Fitting a nanobody to the strands and loops of a fish lectin

A surface made of strands and loops poses a mixed chemical problem. Its greasy side chains gain from being covered, but its backbone groups and charges are comfortable in water, and a binder that buries them must offer them new partners. The surface here belonged to the L-rhamnose-binding lectin SML-like from Syngnathidae, and the binder was a nanobody of 119 residues.

The target sequence was: MDSYCFRLSVALVLAATSLLQTSAFTVNHGEQMTTCDLYPMNIHHLQCDHGVITVRQALYGRASSHICAEGKSPRELANVKCSRPGTTEQLKKSCDGKSMCEVAIDDFRTPDPCVDTFKYLQTNFSCLPAVTCVVCEESEAHLYCEHGQVIFVFGADFGRRDQTTCARQKPRSEIQNAQCLHPTDIVAMRCNGKKSCRIMASRDVFGEPCEGTYKYLEVSYTCHYPGQDF

The starting nanobody was: QVQLQESGGGLVQAGGSLRLSCAASGSDFKILTMGWYRQAPGKEREFVAAIYSYGRAAYRDSVKGRFTISRDNAKNTVYLQMNSLKPEDTAVYYCAAQMQHGGEQRMYWGQGTQVTVSS

Every structure and every verdict on binding came from computation rather than experiment. Numbering runs sequentially along each chain, not by an antibody scheme, and residues belong to the nanobody unless assigned to the target. Each variant was built on the best design so far, called the template.

The first mutation was Q100→Y in CDR3, the third binding loop. The glutamine had rested against target M33 and H45 and hydrogen-bonded to target T35. After this mutation, the nanobody was predicted to bind more loosely. It could not be placed reliably on the lectin, so it was only a guess that a rigid ring fitted less well than a flexible amide.

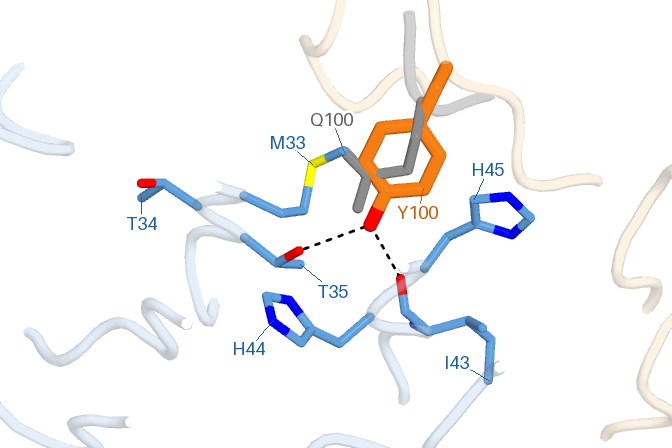
Q100→Y is shown with the old side chain in gray, the new one in orange, and target M33, T34, T35, I43, H44 and H45 in blue. Each close-up shows one of several predicted models, with close polar atoms joined by dashes; the text counts only contacts that most of the models share.

The next variant paired G103→N with M107→N, both in CDR3. The glycine had grazed target M33 and T34, and the methionine had lain against target Y39. Relative to the template, this variant was expected to bind worse. No dependable arrangement emerged, though a short polar amide may have been a poor substitute for methionine beside an aromatic ring.

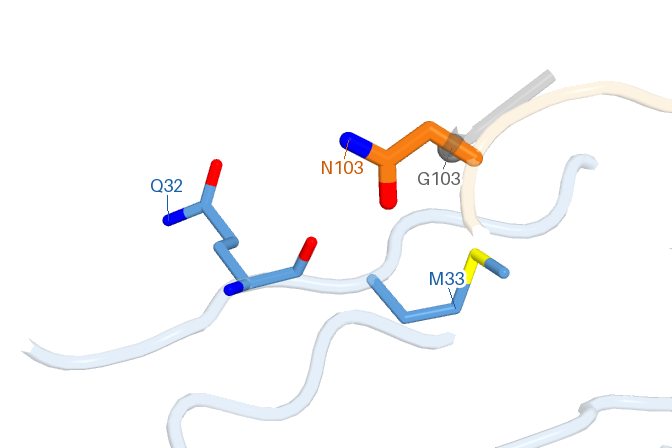
G103→N is shown with target Q32 and M33.

G55→R in CDR2 came with G103→L. Both glycines had made only glancing contact, the first with target Q179 and the second with target M33 and T34. Taken together, the mutations appeared to disfavor predicted binding. The complex was too uncertain to interpret, but replacing glycine adds bulk and restricts the backbone, and either loop might have suffered.

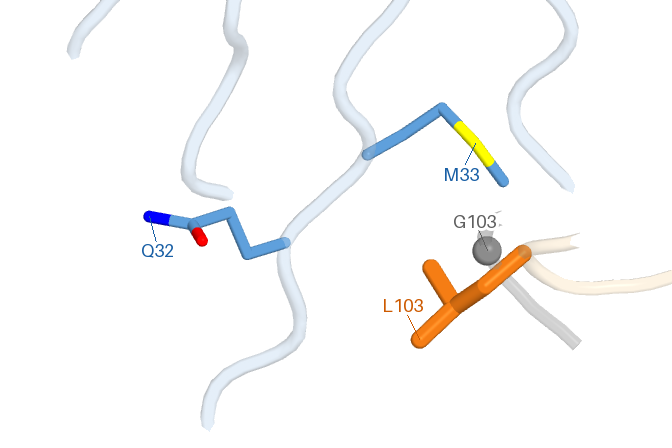
G103→L is shown with target Q32 and M33.

Another variant combined S53→K, Q98→H and Q100→S. All the old residues had made hydrogen bonds: S53 to target E102, Q98 to the backbone of target I43, and Q100 to target T35. The set was predicted to be detrimental to binding, and it gave no trustworthy structure. Lysine near a glutamate looks attractive, but any benefit may have been outweighed by disturbing the existing bonds.

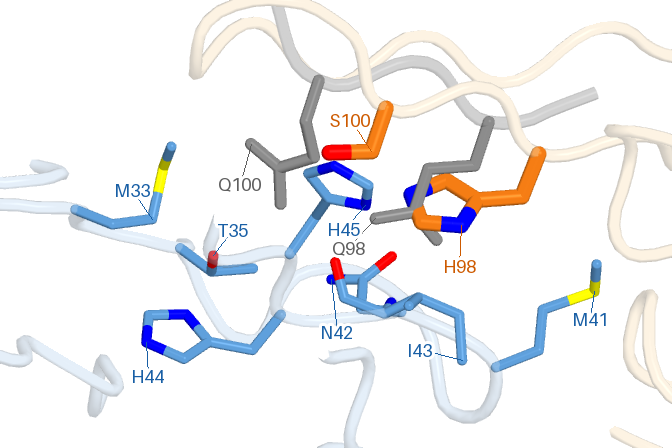
Q98→H and Q100→S are shown with target M33, T35 and M41 through H45.

T33→Y, Y54→N and Q98→H changed all three loops. T33 had touched target I43, Y54 had leaned on target E102, and Q98 had sat against target N42 and I43. In the model, these mutations seemed to disfavor complex formation. The new contacts could not be established, nor could the loss be traced to one position.

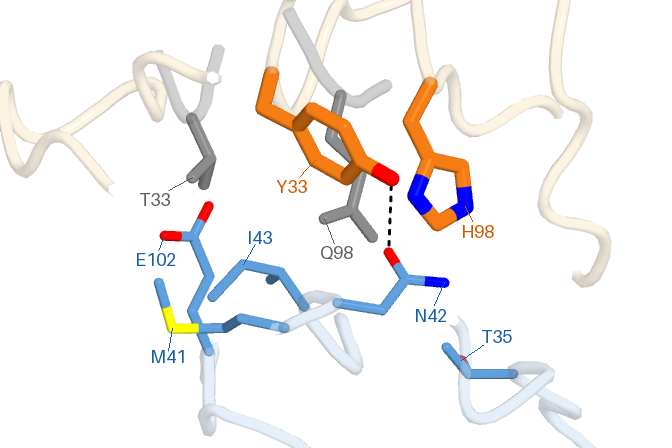
Q98→H and T33→Y are shown with target T35, M41, N42, I43 and E102.

Next came S53→W, G103→N and M107→I. The serine had bonded to target E102, the glycine had brushed target M33 and T34, and the methionine had met target Y39. After these mutations, the nanobody's predicted hold on the lectin was looser. Its position was unresolved, and crowding by tryptophan in a serine's space was just one possible cause.

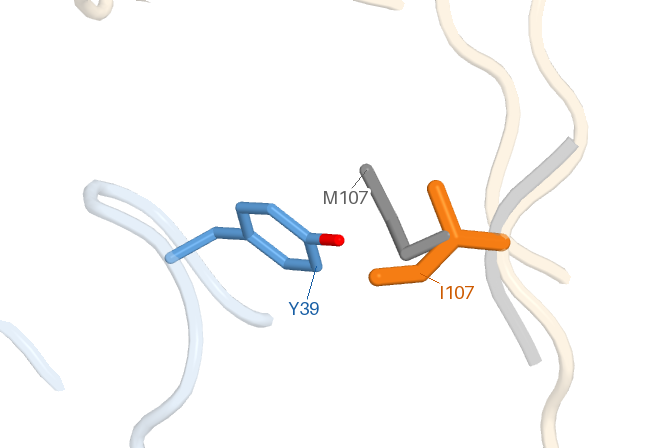
M107→I is shown with target Y39, with the variant superimposed on the earlier design's pose.

A58→E and M107→V replaced nonpolar residues that had touched target M41 and Y39, respectively. Compared with the template, this variant was predicted to bind worse. There was no reliable complex to inspect. Placing a charge against methionine could have been costly, but that effect was not separated from the valine's.

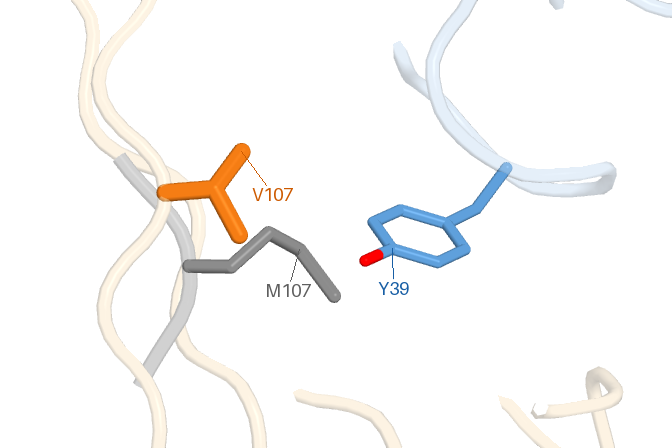
M107→V is shown with target Y39.

Q98→I changed only the CDR3 glutamine that lay against target N42 and I43 and bonded to the latter's backbone. Taken on its own, the mutation appeared to disfavor binding in the prediction. Although the geometry was uncertain, an isoleucine side chain cannot hydrogen-bond, which suggested that the glutamine's amide mattered.

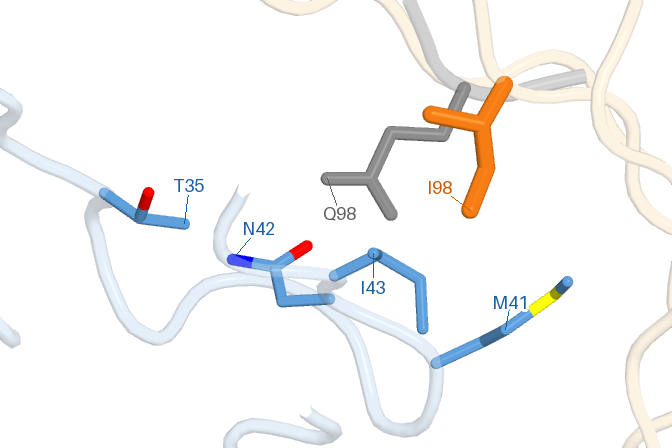
Q98→I is shown with target T35, M41, N42 and I43.

R56→Y replaced a CDR2 arginine that had formed a salt bridge with target D107. The mutation was expected to be detrimental to binding, and the starting design remained the template. No clear placement was found, but loss of the charge pair was a plausible reason.

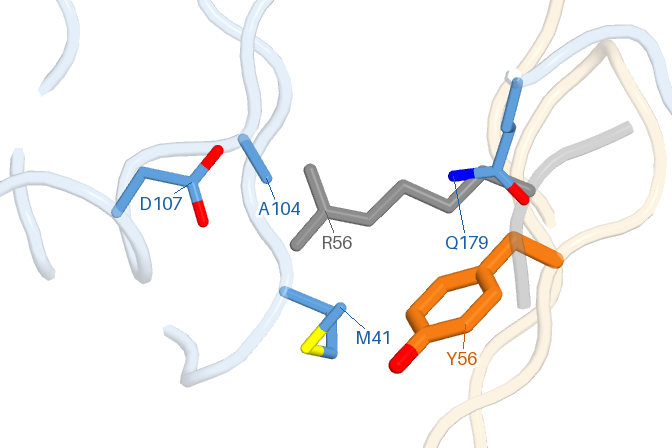
R56→Y is shown with target M41, A104, D107 and Q179.

D28→G in CDR1 was combined with E104→L and M107→L in CDR3. Neither acidic residue had made steady contact, while M107 had rested on target Y39. Relative to the template, the set seemed to favor complex formation strongly in the model, and it became the new template.

The nanobody shifted on the lectin. L104 settled against target T34, and L107 against target L38. Elsewhere, K30 gained hydrogen bonds to target H45 and Q47, L32 reached target I43, and Q100 left target H45. Shedding negative charge and adding a nonpolar contact may have encouraged the new fit, but no single mutation could claim the credit.

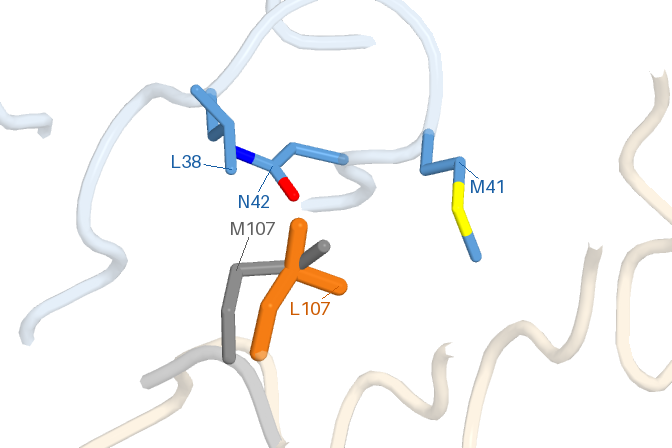
M107→L is shown with target L38, M41 and N42, with the old binder superimposed on the new pose.

On this template came G35→Y, A50→L and L104→V. G35 had lacked a steady partner, A50 had touched target M41, and L104 had covered target T34. After these mutations, the nanobody was expected to bind more loosely. Y35 reached target M41, but L50 scarcely met it, and V104 only skimmed target M33, T34, C36 and C68. Y52 and Y54 gained contacts, while K30 lost its bond to target H45 and both L32 and F47 lost packing. The added bulk may have unsettled the wider fit.

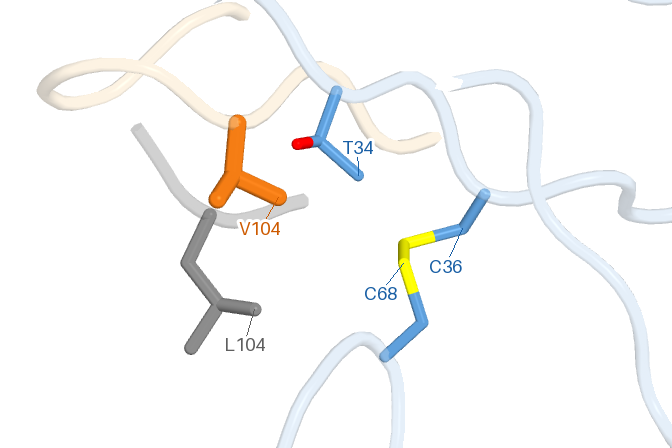
L104→V is shown with target T34, C36 and C68.

Q98→L was paired with G102→W. The glutamine had still touched target N42 and bonded to the backbone of target I43, while the glycine had lightly brushed target M33. Relative to the template, this variant was predicted to bind far worse. No credible arrangement was found. Leucine, like isoleucine, could not supply that hydrogen bond, although the bulky tryptophan might also have contributed.

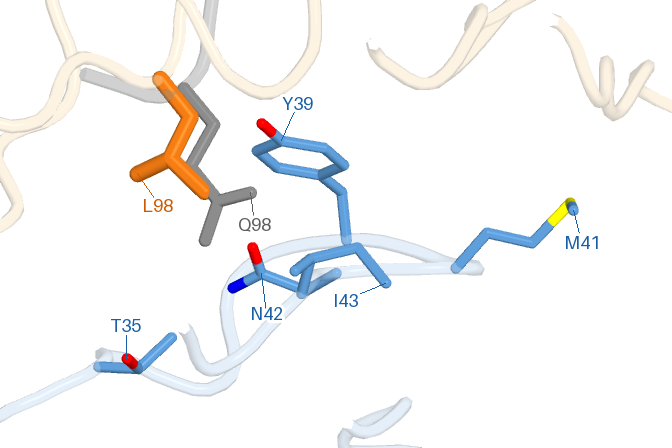
Q98→L is shown with target T35, Y39, M41, N42 and I43.

Y54→N returned, now with H101→V. The tyrosine had leaned on target E102, and the histidine had made no lasting contact. Taken together, the mutations appeared to favor predicted binding, and both entered the template. Neither new residue touched the lectin steadily, and L32 came away from target I43, so the contacts did not explain the gain.

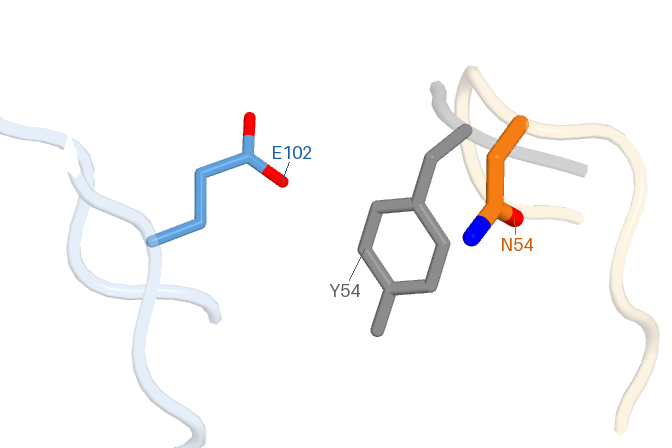
Y54→N is shown with target E102.

Q100→H, L104→V and R106→S all fell within CDR3. Q100 had touched target M33, L104 had met target T34, and R106 had lain against target C36 while forming a salt bridge with target E70. The combination was predicted to be severely detrimental to binding. Its structure remained uncertain, but serine could not preserve the salt bridge, and the shorter valine may again have loosened the packing.

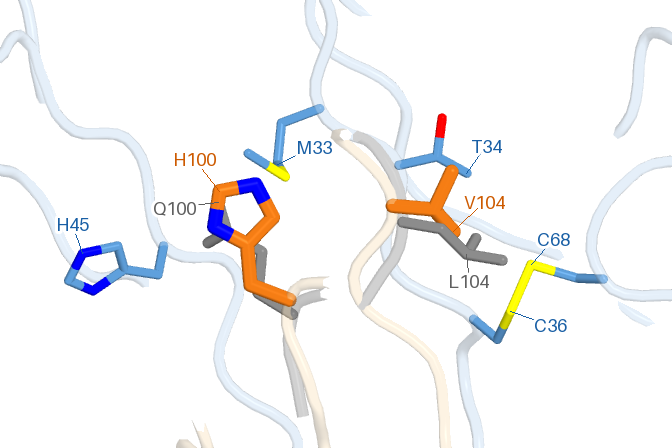
L104→V and Q100→H are shown with target M33, T34, C36, H45 and C68.

L107→V shortened a side chain that had sat against target L38 and M41. Relative to the template, the mutation seemed to favor complex formation in the model, and it was carried forward. Valine kept both partners. Q98 now also touched target M41 and bonded to its backbone, while A50 lost contact with that residue. The smaller side chain perhaps let the target loop settle closer to Q98. Valine here had earlier been part of a losing variant, but alongside A58→E and before the nanobody shifted.

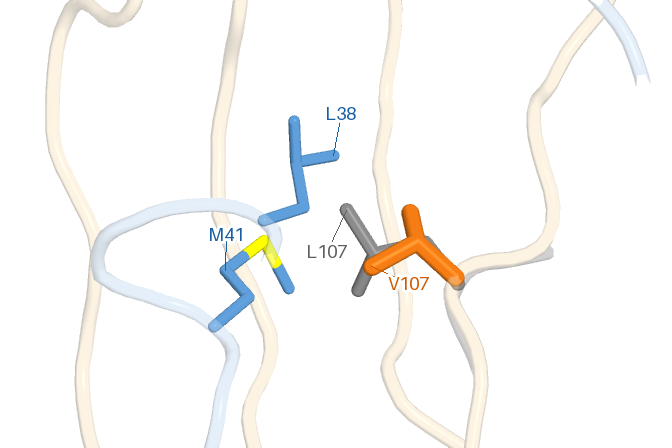
L107→V is shown with target L38 and M41.

Q100→Y was then tried on this template, where the glutamine touched only target M33. After the mutation, the nanobody was predicted to bind much more loosely. Yet the tyrosine lay against target M33 and H45 and hydrogen-bonded to target T35 and the backbone of target I43 and H45. A50, S53 and Q105 gained contacts too. However, K30 lost its bond to target H45, Y37 its contact with target M41, and Y52 its bond to the backbone of target P40. Accommodating the ring may have cost more across the interface than it returned locally.

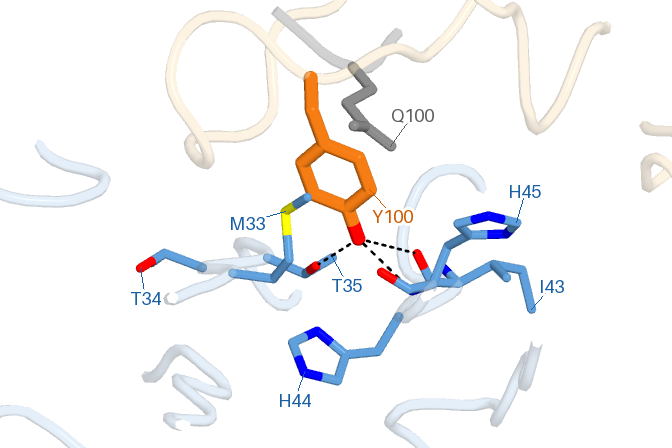
Q100→Y is shown with target M33, T34, T35, I43, H44 and H45.

G103→S altered a glycine whose backbone had hydrogen-bonded to the backbone of target T34. This variant was expected to bind about as well as the template, which was left unchanged. Serine kept the bond, presumably because it required no particular side chain, although V107 lost contact with target M41.

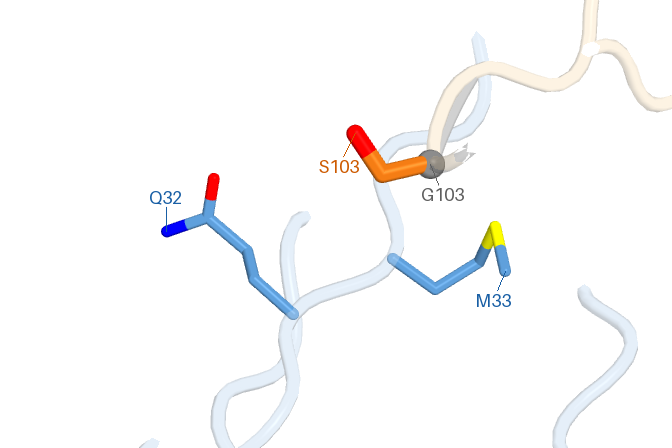
G103→S is shown with target Q32 and M33.

The best design overall therefore carried D28→G, Y54→N, H101→V, E104→L and M107→V. Its interface was modelled with confidence, and it was predicted to bind far better than the start.

Its sequence was: QVQLQESGGGLVQAGGSLRLSCAASGSGFKILTMGWYRQAPGKEREFVAAIYSNGRAAYRDSVKGRFTISRDNAKNTVYLQMNSLKPEDTAVYYCAAQMQVGGLQRVYWGQGTQVTVSS

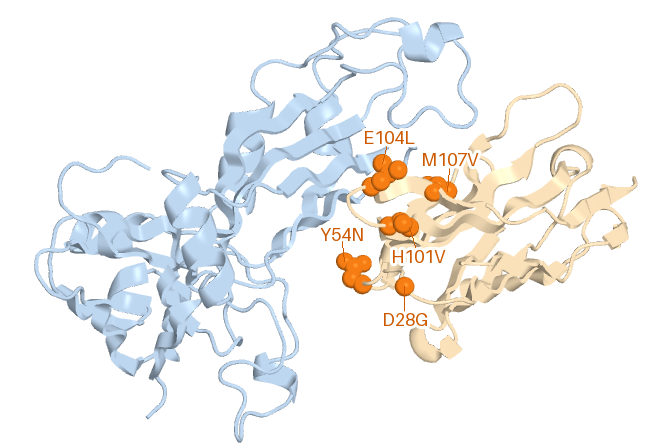
The whole final complex is shown with the target in pale blue, the binder in pale orange, and the side chains that differ from the start as orange spheres.

What the predictions favored for this lectin was a CDR3 laid along the target strand from M33 to C36, held by backbone hydrogen bonds from G103 and Q105. They favored glutamine at 98, whose amide reached the backbone of target M41 and I43, and a compact nonpolar residue at 107, where valine outperformed leucine against target L38 and M41. The best design also kept glutamine at 100, leucine at 104 against target T34, and arginine at 106 paired with target E70, though the last two were never tested alone. Around them, K30 bonded to target H45, and the aromatic residues Y37, F47, Y52 and W109 lined the target loop from L38 to M41.

The predictions argued against trading the amide at 98 for a hydrocarbon, putting tyrosine at 100 and, at least in the starting design, replacing the arginine at 56 with tyrosine. They also favored judging each mutation by the whole interface, since a side chain could gain contacts of its own while the design lost ground.